A nanobody against an actinomycete Trm112 family protein

The starting design was a 126-residue nanobody that sat with its CDR3 and one framework face against a largely hydrophobic patch on the target, a Trm112 family protein from Actinomycetes.

Target sequence: MVVGLDPQLMEILACPCPQHGKLSSGTAANPEADALTCATCGRSFPVVDGIPVLLLTEALPGTGPEPDQVDGGPGRRREPGSG

Starting design: EVQLLESGGGLVQAGDSLRLSCAASGRIDSNYLMGWFRQAPGKEREFVAAILWGVGNTYYADSVKGRFTISRDNAKNTVYLQMNSLKPEDTAIYYCAALRLERYPSGRYSIGGAYWGQGTQVTVSS

Modelled complex:
């Protein structure tokens, strides 16, 4: 089972990225993966025990924004843009 | 800090009903999604149903829609799962979970953590 969450529950969830993007089931490479992917930042998050792990530090390796834009600091958007 | 105790499981026949209860100790507020998950032998734990503690909206896995109903009693700090028209494929250990939410200005949420109960066995024989 990819992700068994109710679609309406999926709609109230948001990515922890600065844009709080909408989440979709699966990954770009595998729509059947047990993960959720942010439509805005591209990060994918694992689903563990049926629960999406929506923490930036837990995003799947190789997913998300440009390598020089990965969090760890630059996501401190107290200035221009959200990002 | 949140402890969960499930009860109400048992052995029943296909077509029967059961009601599970999950009593929470500790503070449950509007920032929690309370829910039921289940795990059959040899399978991964899967979502069954959830309820937003504050507003009371409910959510269900497709496999249980129309047969299971989740509800809550705020005064008793308790979540219920009414399971009707049970099938052998509903056989599993059922876990109560309390998912702590992080609310964003948009009104949507991320999930910051989870507390689990010990589980209660439901067995449905044909």
């Amino acid at each position: 089972m990819v992700v068994g969450l109710d679609p309406q529950l999926m709609e109230i969830l948001a990515c922890p990225c600065p844009q709080h993007g909408k989440l979709s089931s699966g990954t770009a490479a595998n729509p059947e993966a047990d993960a959720l992917t942010c439509a805005t930042c591209g990060r994918s998050f694992p689903v563990v025990d049926g629960i999406p792990v929506l923490l930036l530090t837990e995003a799947l390796p190789g997913t998300g924004p440009e390598p020089d834009q990965v969090d760890g600091g630059p996501g401190r958007r107290r200035e221009p843009g959200s990002g | 800090e949140v402890q969960l105790l499930e009860s109400g499981g048992g052995l029943v026949q296909a077509g029967d009903s059961l009601r599970l209860s999950c009593a929470a100790s500790g503070r449950i507020d509007s920032n929690y999604l309370m829910g039921w998950f289940r795990q059959a032998p040899g399978k991964e734990r899967e979502f069954v149903a959830a309820i937003l503690w504050g507003v009371g909206n409910t959510y269900y896995a497709d496999s249980v829609k129309g047969r299971f109903t989740i509800s809550r009693d705020n005064a008793k700090n308790t979540v219920y799962l009414q399971m009707n028209s049970l099938k052998p494929e509903d056989t599993a250990i059922y876990y109560c979970a309390a998912l702590r939410l992080e609310r964003y200005p948009s009104g949507r949420y991320s999930i910051g953590g989870a507390y689990w109960g010990q589980g209660t066995q439901v067995t449905v024989s044909s």

Numbering is sequential along each chain and follows no antibody scheme. All structures and binding effects here are computed estimates, not measurements.

The nanobody's L33, F47, L52 and Y59 gathered around a target helix carrying L9 and I12. CDR3 ran alongside the loop that follows, with Y109 making backbone hydrogen bonds to target I12 and A14. The binder's F37, L99, I111 and W116 surrounded target I51, in a second loop. Each trial modified the incumbent, the best design up to that point.

The first trial introduced R108→Y, and the result was a decline in predicted binding. This CDR3 arginine had hydrogen-bonded to the backbone of target L13, H20 and G21. Tyrosine still lay against I12 and A14 and reached E11, but the added contact apparently did not repay the lost bonds.

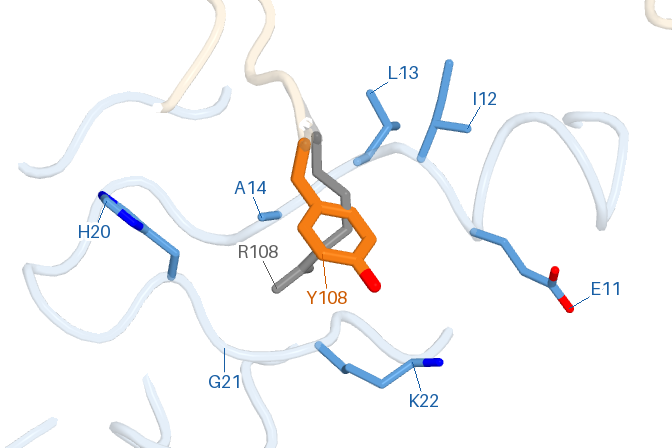
R108→Y near target I12, A14 and H20, with the old side chain gray, the new one orange and target residues blue. These views use one predicted model apiece and draw its polar contacts as dashes; the discussion ignores those that don't recur across predictions.

With Y104→T, the binder was predicted to hold the target less tightly. The CDR3 tyrosine had spanned target A14 and H20, whereas the shorter threonine reached only H20. Neighboring residues picked up contacts, but binder S110 and I111 lost theirs with target L54 and P52, suggesting that the loop had resettled.

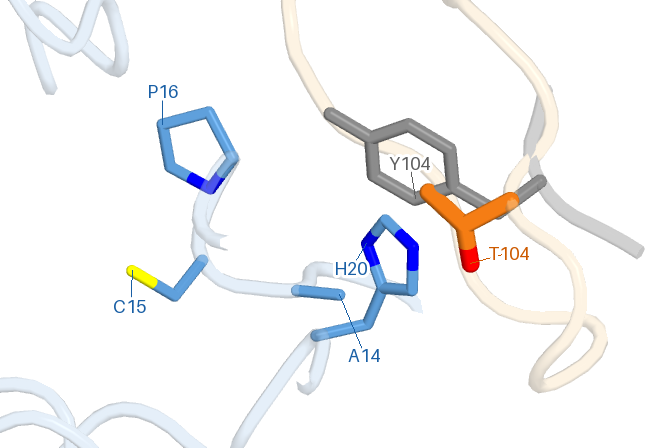
Y104→T beside target A14, P16 and H20.

Under L33→V, modelled binding was worse. The CDR1 leucine had rested against target L9, and valine may be too short to do so. The complex could not be placed reliably, so that remains a guess.

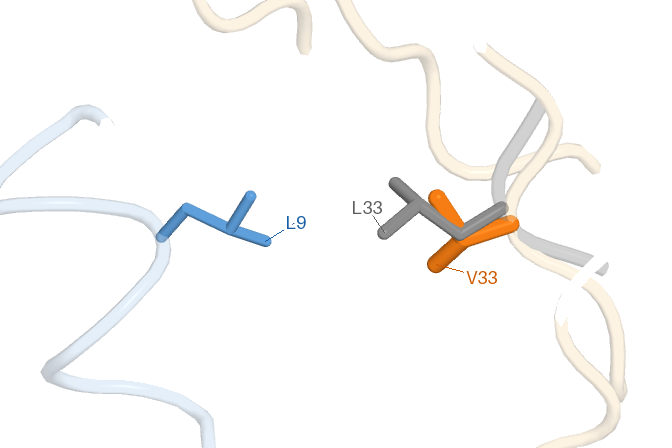
L33→V beside target L9.

Combining Y104→F and I111→F lowered predicted binding. F104 kept the tyrosine's contacts with target A14 and H20, while F111, also in CDR3, kept L13 and P52 but lost I51. A rigid ring may fit there less well than isoleucine, though the two changes were not separated.

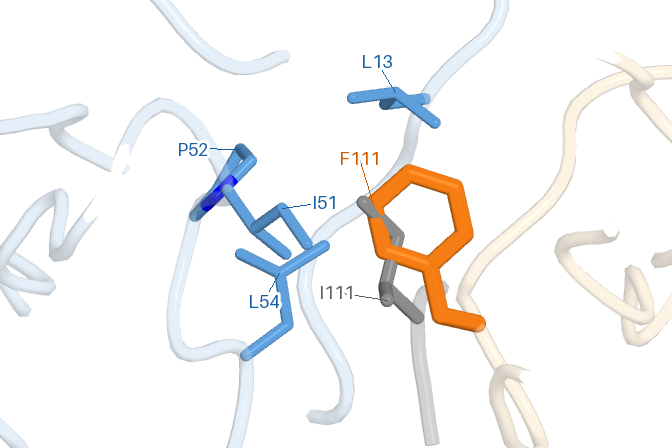
I111→F among target L13, I51, P52 and L54.

With Y104→H, the binder appeared in the prediction to bind less tightly. Histidine stayed against target H20 but traded A14 for P16. Like threonine, it may have covered this loop less well than the larger tyrosine, and the starting design remained the incumbent.

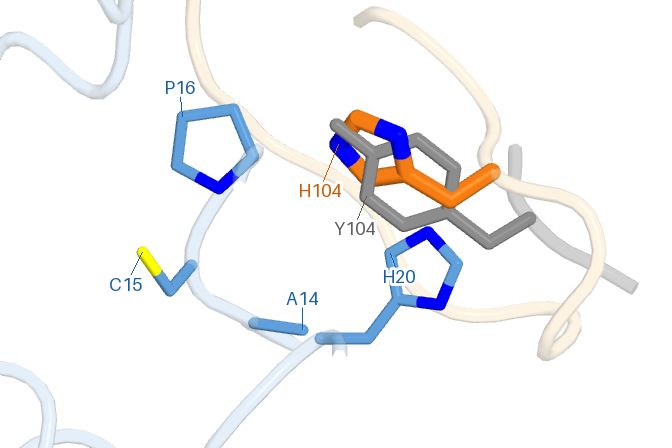
Y104→H beside target A14, P16 and H20.

Under Y59→W and G112→I together, predicted binding was better, and both were carried forward. In CDR2, tryptophan lay across Q8, L9 and I12 of the target helix, giving up the tyrosine's contact with D6. In CDR3, isoleucine reached target L55, where glycine had made no consistent contact. Binder S110 also gained a hydrogen bond to the target's A14 backbone. Added hydrophobic burial plausibly outweighed the costs: binder Y60 lost its backbone bond to target D6, and binder D62 came near that same negative charge. Neither change can take the credit alone.

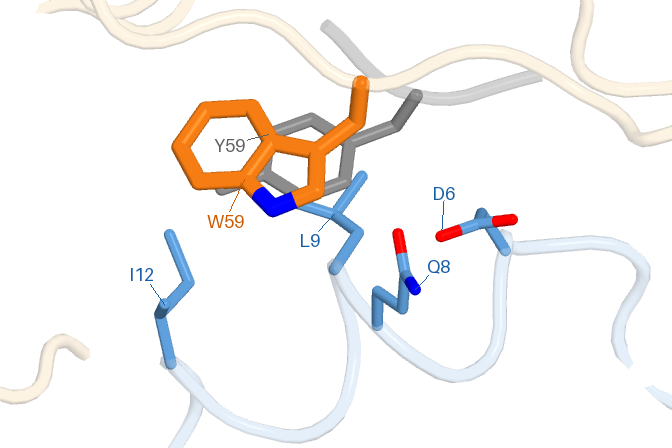
Y59→W against target D6, Q8, L9 and I12.

Introducing I111→E brought a steep decline in computed binding. In the incumbent, the isoleucine nestled against target L13 and P52 and made a backbone hydrogen bond with L54. Glutamate lost all of this and touched only I51, probably because a carboxylate is costly to bury among nonpolar side chains.

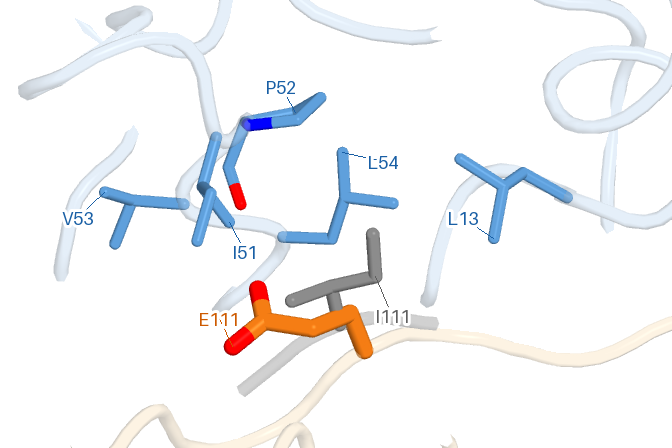
I111→E among target L13, I51, P52 and L54.

With Y109→K and I112→L, the binder was expected to bind less tightly. Lysine preserved the backbone bonds to target I12 and A14 but lacked the ring's packing against I12, and leucine only grazed L55. Between them, binder S110 lost its contacts and I111 its backbone bond to target L54. Either change could have loosened the loop.

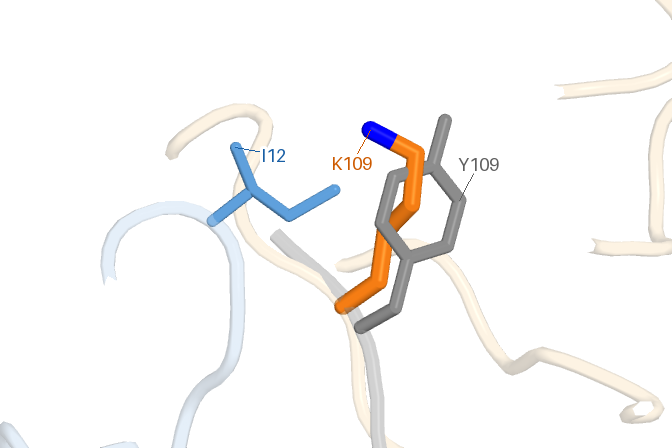
Y109→K beside target I12.

Under A50→K, predicted binding was far worse. This small CDR2 residue had just brushed target L9, and there was probably no room for a long, charged side chain. No dependable arrangement of the complex emerged to confirm that.

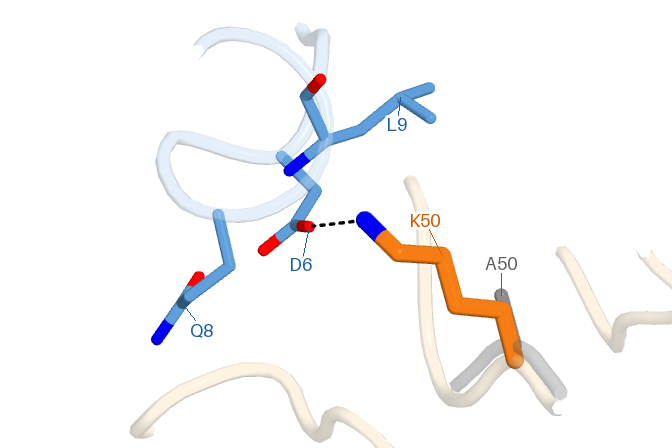
A50→K near target D6, Q8 and L9.

Introducing S110→L reduced modelled binding. Leucine kept the contact with target L54 and reached P16, but could not make the serine's hydrogen bond to A14. Binder R108 and I111 also lost their bonds to the backbone of target L13 and L54, as though the extra bulk had pushed CDR3 away.

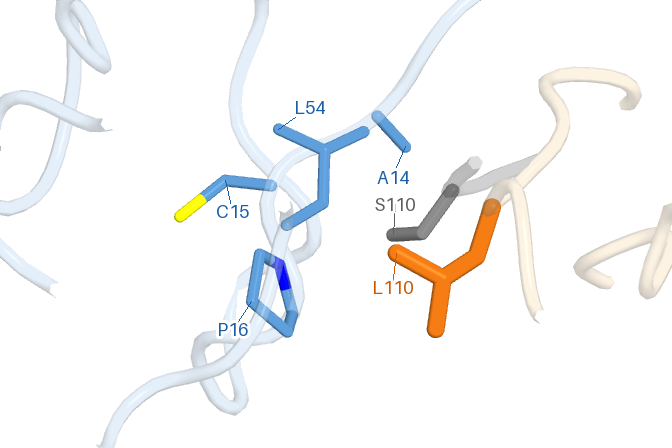
S110→L among target A14, P16 and L54.

With L33→P and Y104→N, the predicted grip on the target was much weaker. The leucine had touched target L9, and the tyrosine had by then covered A14, P16 and H20. Proline might distort CDR1 and asparagine offers little nonpolar surface, but the variant's placement was too uncertain to tell which mattered.

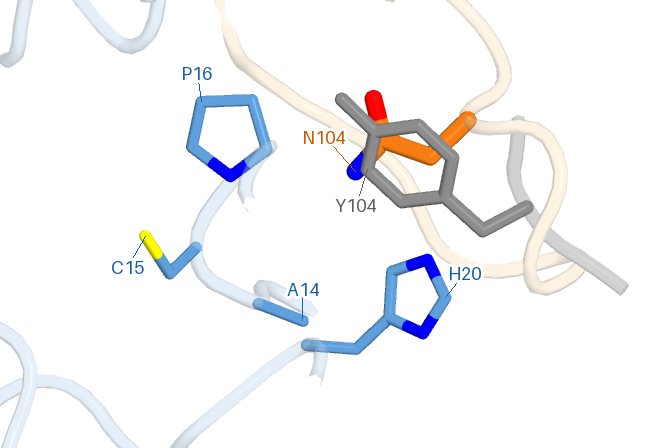
Y104→N near target A14, P16 and H20.

Under Y109→P, computed binding was worse. The backbone bond to target A14 survived, but both the bond to I12 and the packing against it disappeared. That fits the chemistry of proline, which has no amide hydrogen to donate and, like lysine, no aromatic ring.

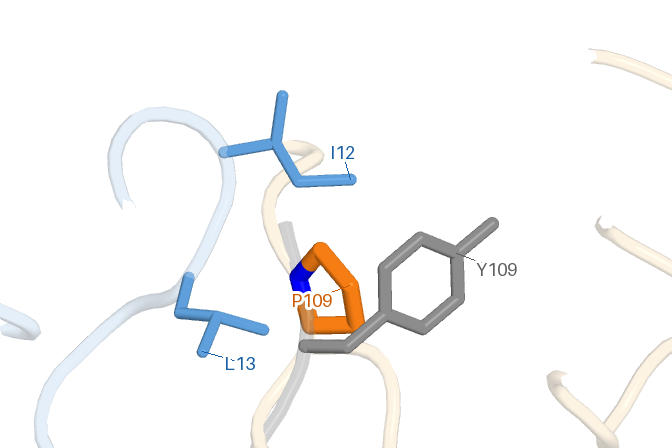
Y109→P beside target I12 and L13.

Introducing R108→Y again, now alongside W59 and I112, improved predicted binding, and this became the incumbent. Tyrosine gave up the arginine's hydrogen bonds to target L13 and H20 and lay against E11, I12, L13 and A14. In this background the arginine had no bond to G21 to lose, and the ring reached L13, which it had not in the first trial. Those modest differences may have tipped the balance, though they do not fully explain the reversal.

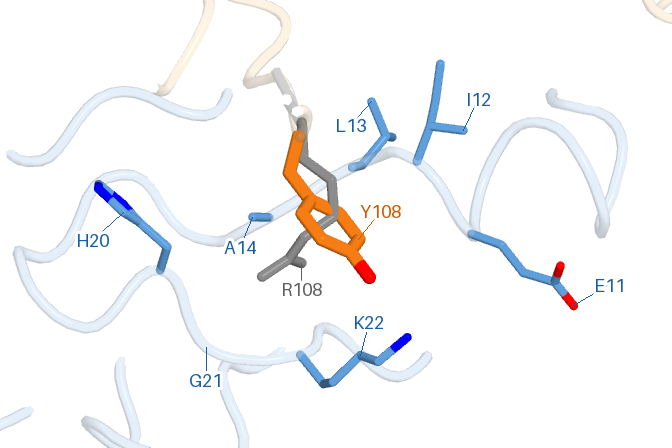
R108→Y near target E11, I12, L13 and A14.

With W59→L, the binder was predicted to bind far less tightly. Leucine still touched target L9 and I12 but lost Q8. Binder L33 also came away from target L9, and F37 and F47 from L5, suggesting that the large ring helped seat this whole face against the target.

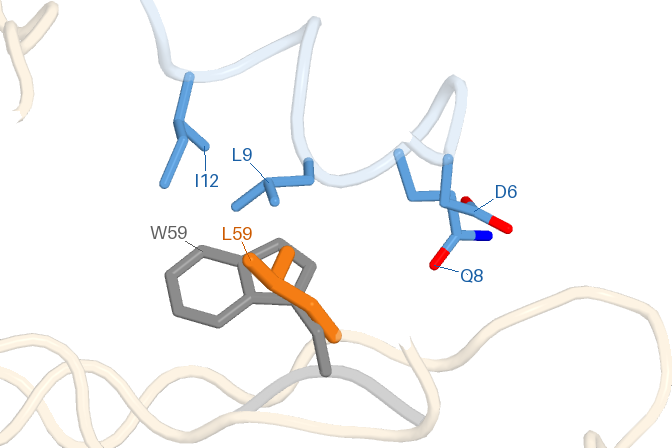
W59→L against target Q8, L9 and I12.

Under W59→F, modelled binding was worse, though by less than with leucine. Phenylalanine retained target Q8, L9 and I12, while binder F37 slipped from target L5 to G50. A smaller ring seemed to be only a partial substitute for tryptophan.

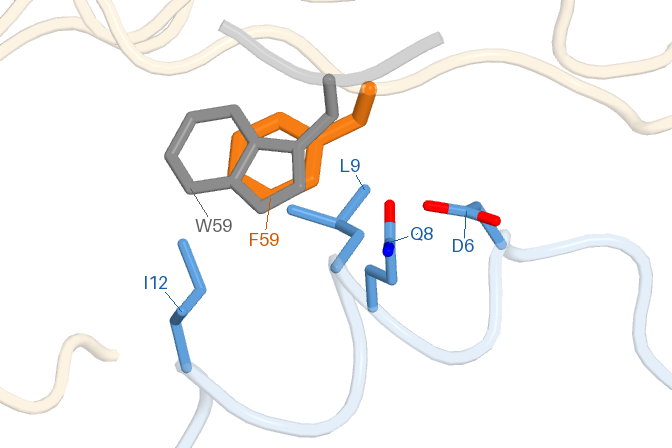
W59→F against target Q8, L9 and I12.

Introducing S110→R caused a large drop in predicted binding. Like leucine, arginine reached target P16 and L54 and lost the hydrogen bond to A14. It probably crowded a tight space and brought a charge into nonpolar surroundings as well.

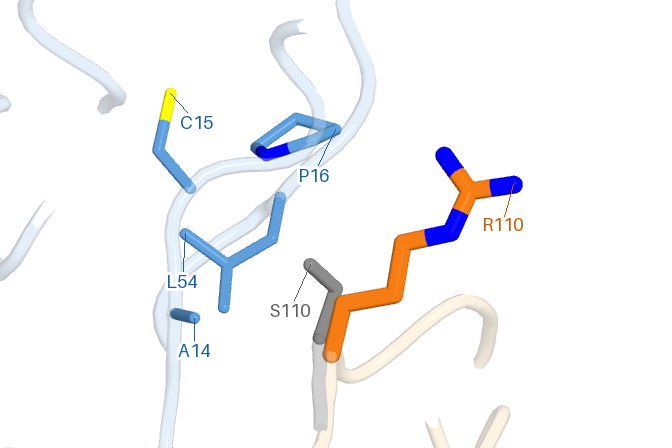
S110→R among target A14, P16 and L54.

With S110→A, the binder was expected to bind more tightly, and the change was kept. Alanine also lost the hydrogen bond to target A14, retaining just the contact with L54. That bond was evidently dispensable, so size is the likelier reason that leucine and arginine fared poorly.

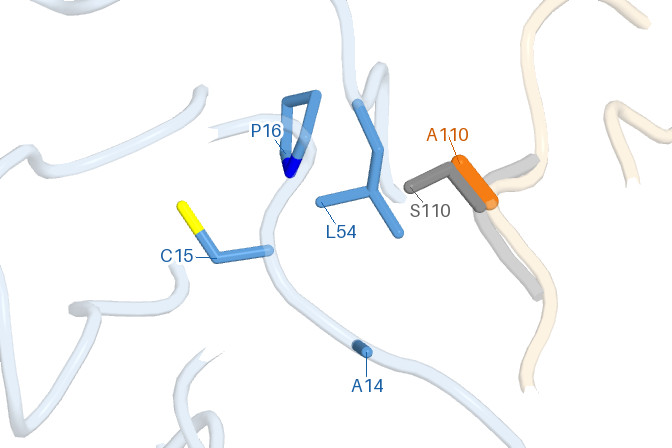
S110→A among target A14, P16 and L54.

The best design overall carried Y59→W, R108→Y, S110→A and G112→I. Its predicted binding was far better than that of the starting design, and its interface was modelled with confidence.

Final design: EVQLLESGGGLVQAGDSLRLSCAASGRIDSNYLMGWFRQAPGKEREFVAAILWGVGNTWYADSVKGRFTISRDNAKNTVYLQMNSLKPEDTAIYYCAALRLERYPSGYYAIIGAYWGQGTQVTVSS

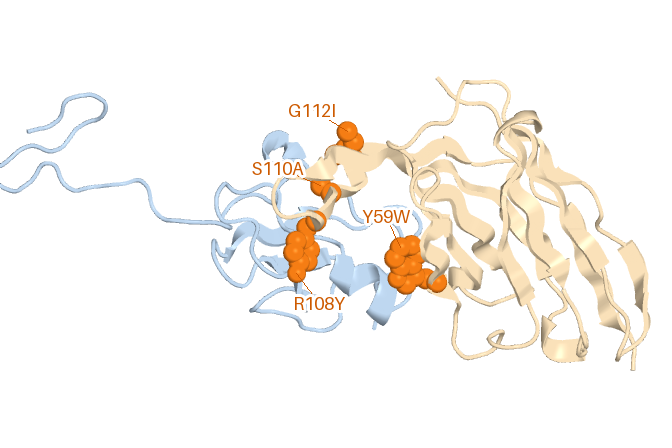
The whole final complex, with the target pale blue, the binder pale orange and side chains that differ from the start as orange spheres.

For this target, the predictions favor hydrophobic cover on the helix and adjoining loops, held in register by backbone hydrogen bonds from binder 109 to target I12 and A14, and from binder 111 to target L54. At the helix they favor tryptophan at binder 59, leucine at 33 and a small residue at 50. In CDR3 they favor tyrosine at 104 against target P16 and H20, tyrosine at 109 against I12, alanine at 110 against L54, isoleucine at 111 among L13, I51 and P52, and isoleucine at 112 against L55. Tyrosine at 108 was preferred only with W59 and I112 present. The binder's F37, F47, L99 and W116 complete the cover over target L5, L9 and I51, but were never varied. The predictions argue against charge at binder 50 or 111, bulk at 110, proline at 109, and smaller side chains at 33, 59 or 104.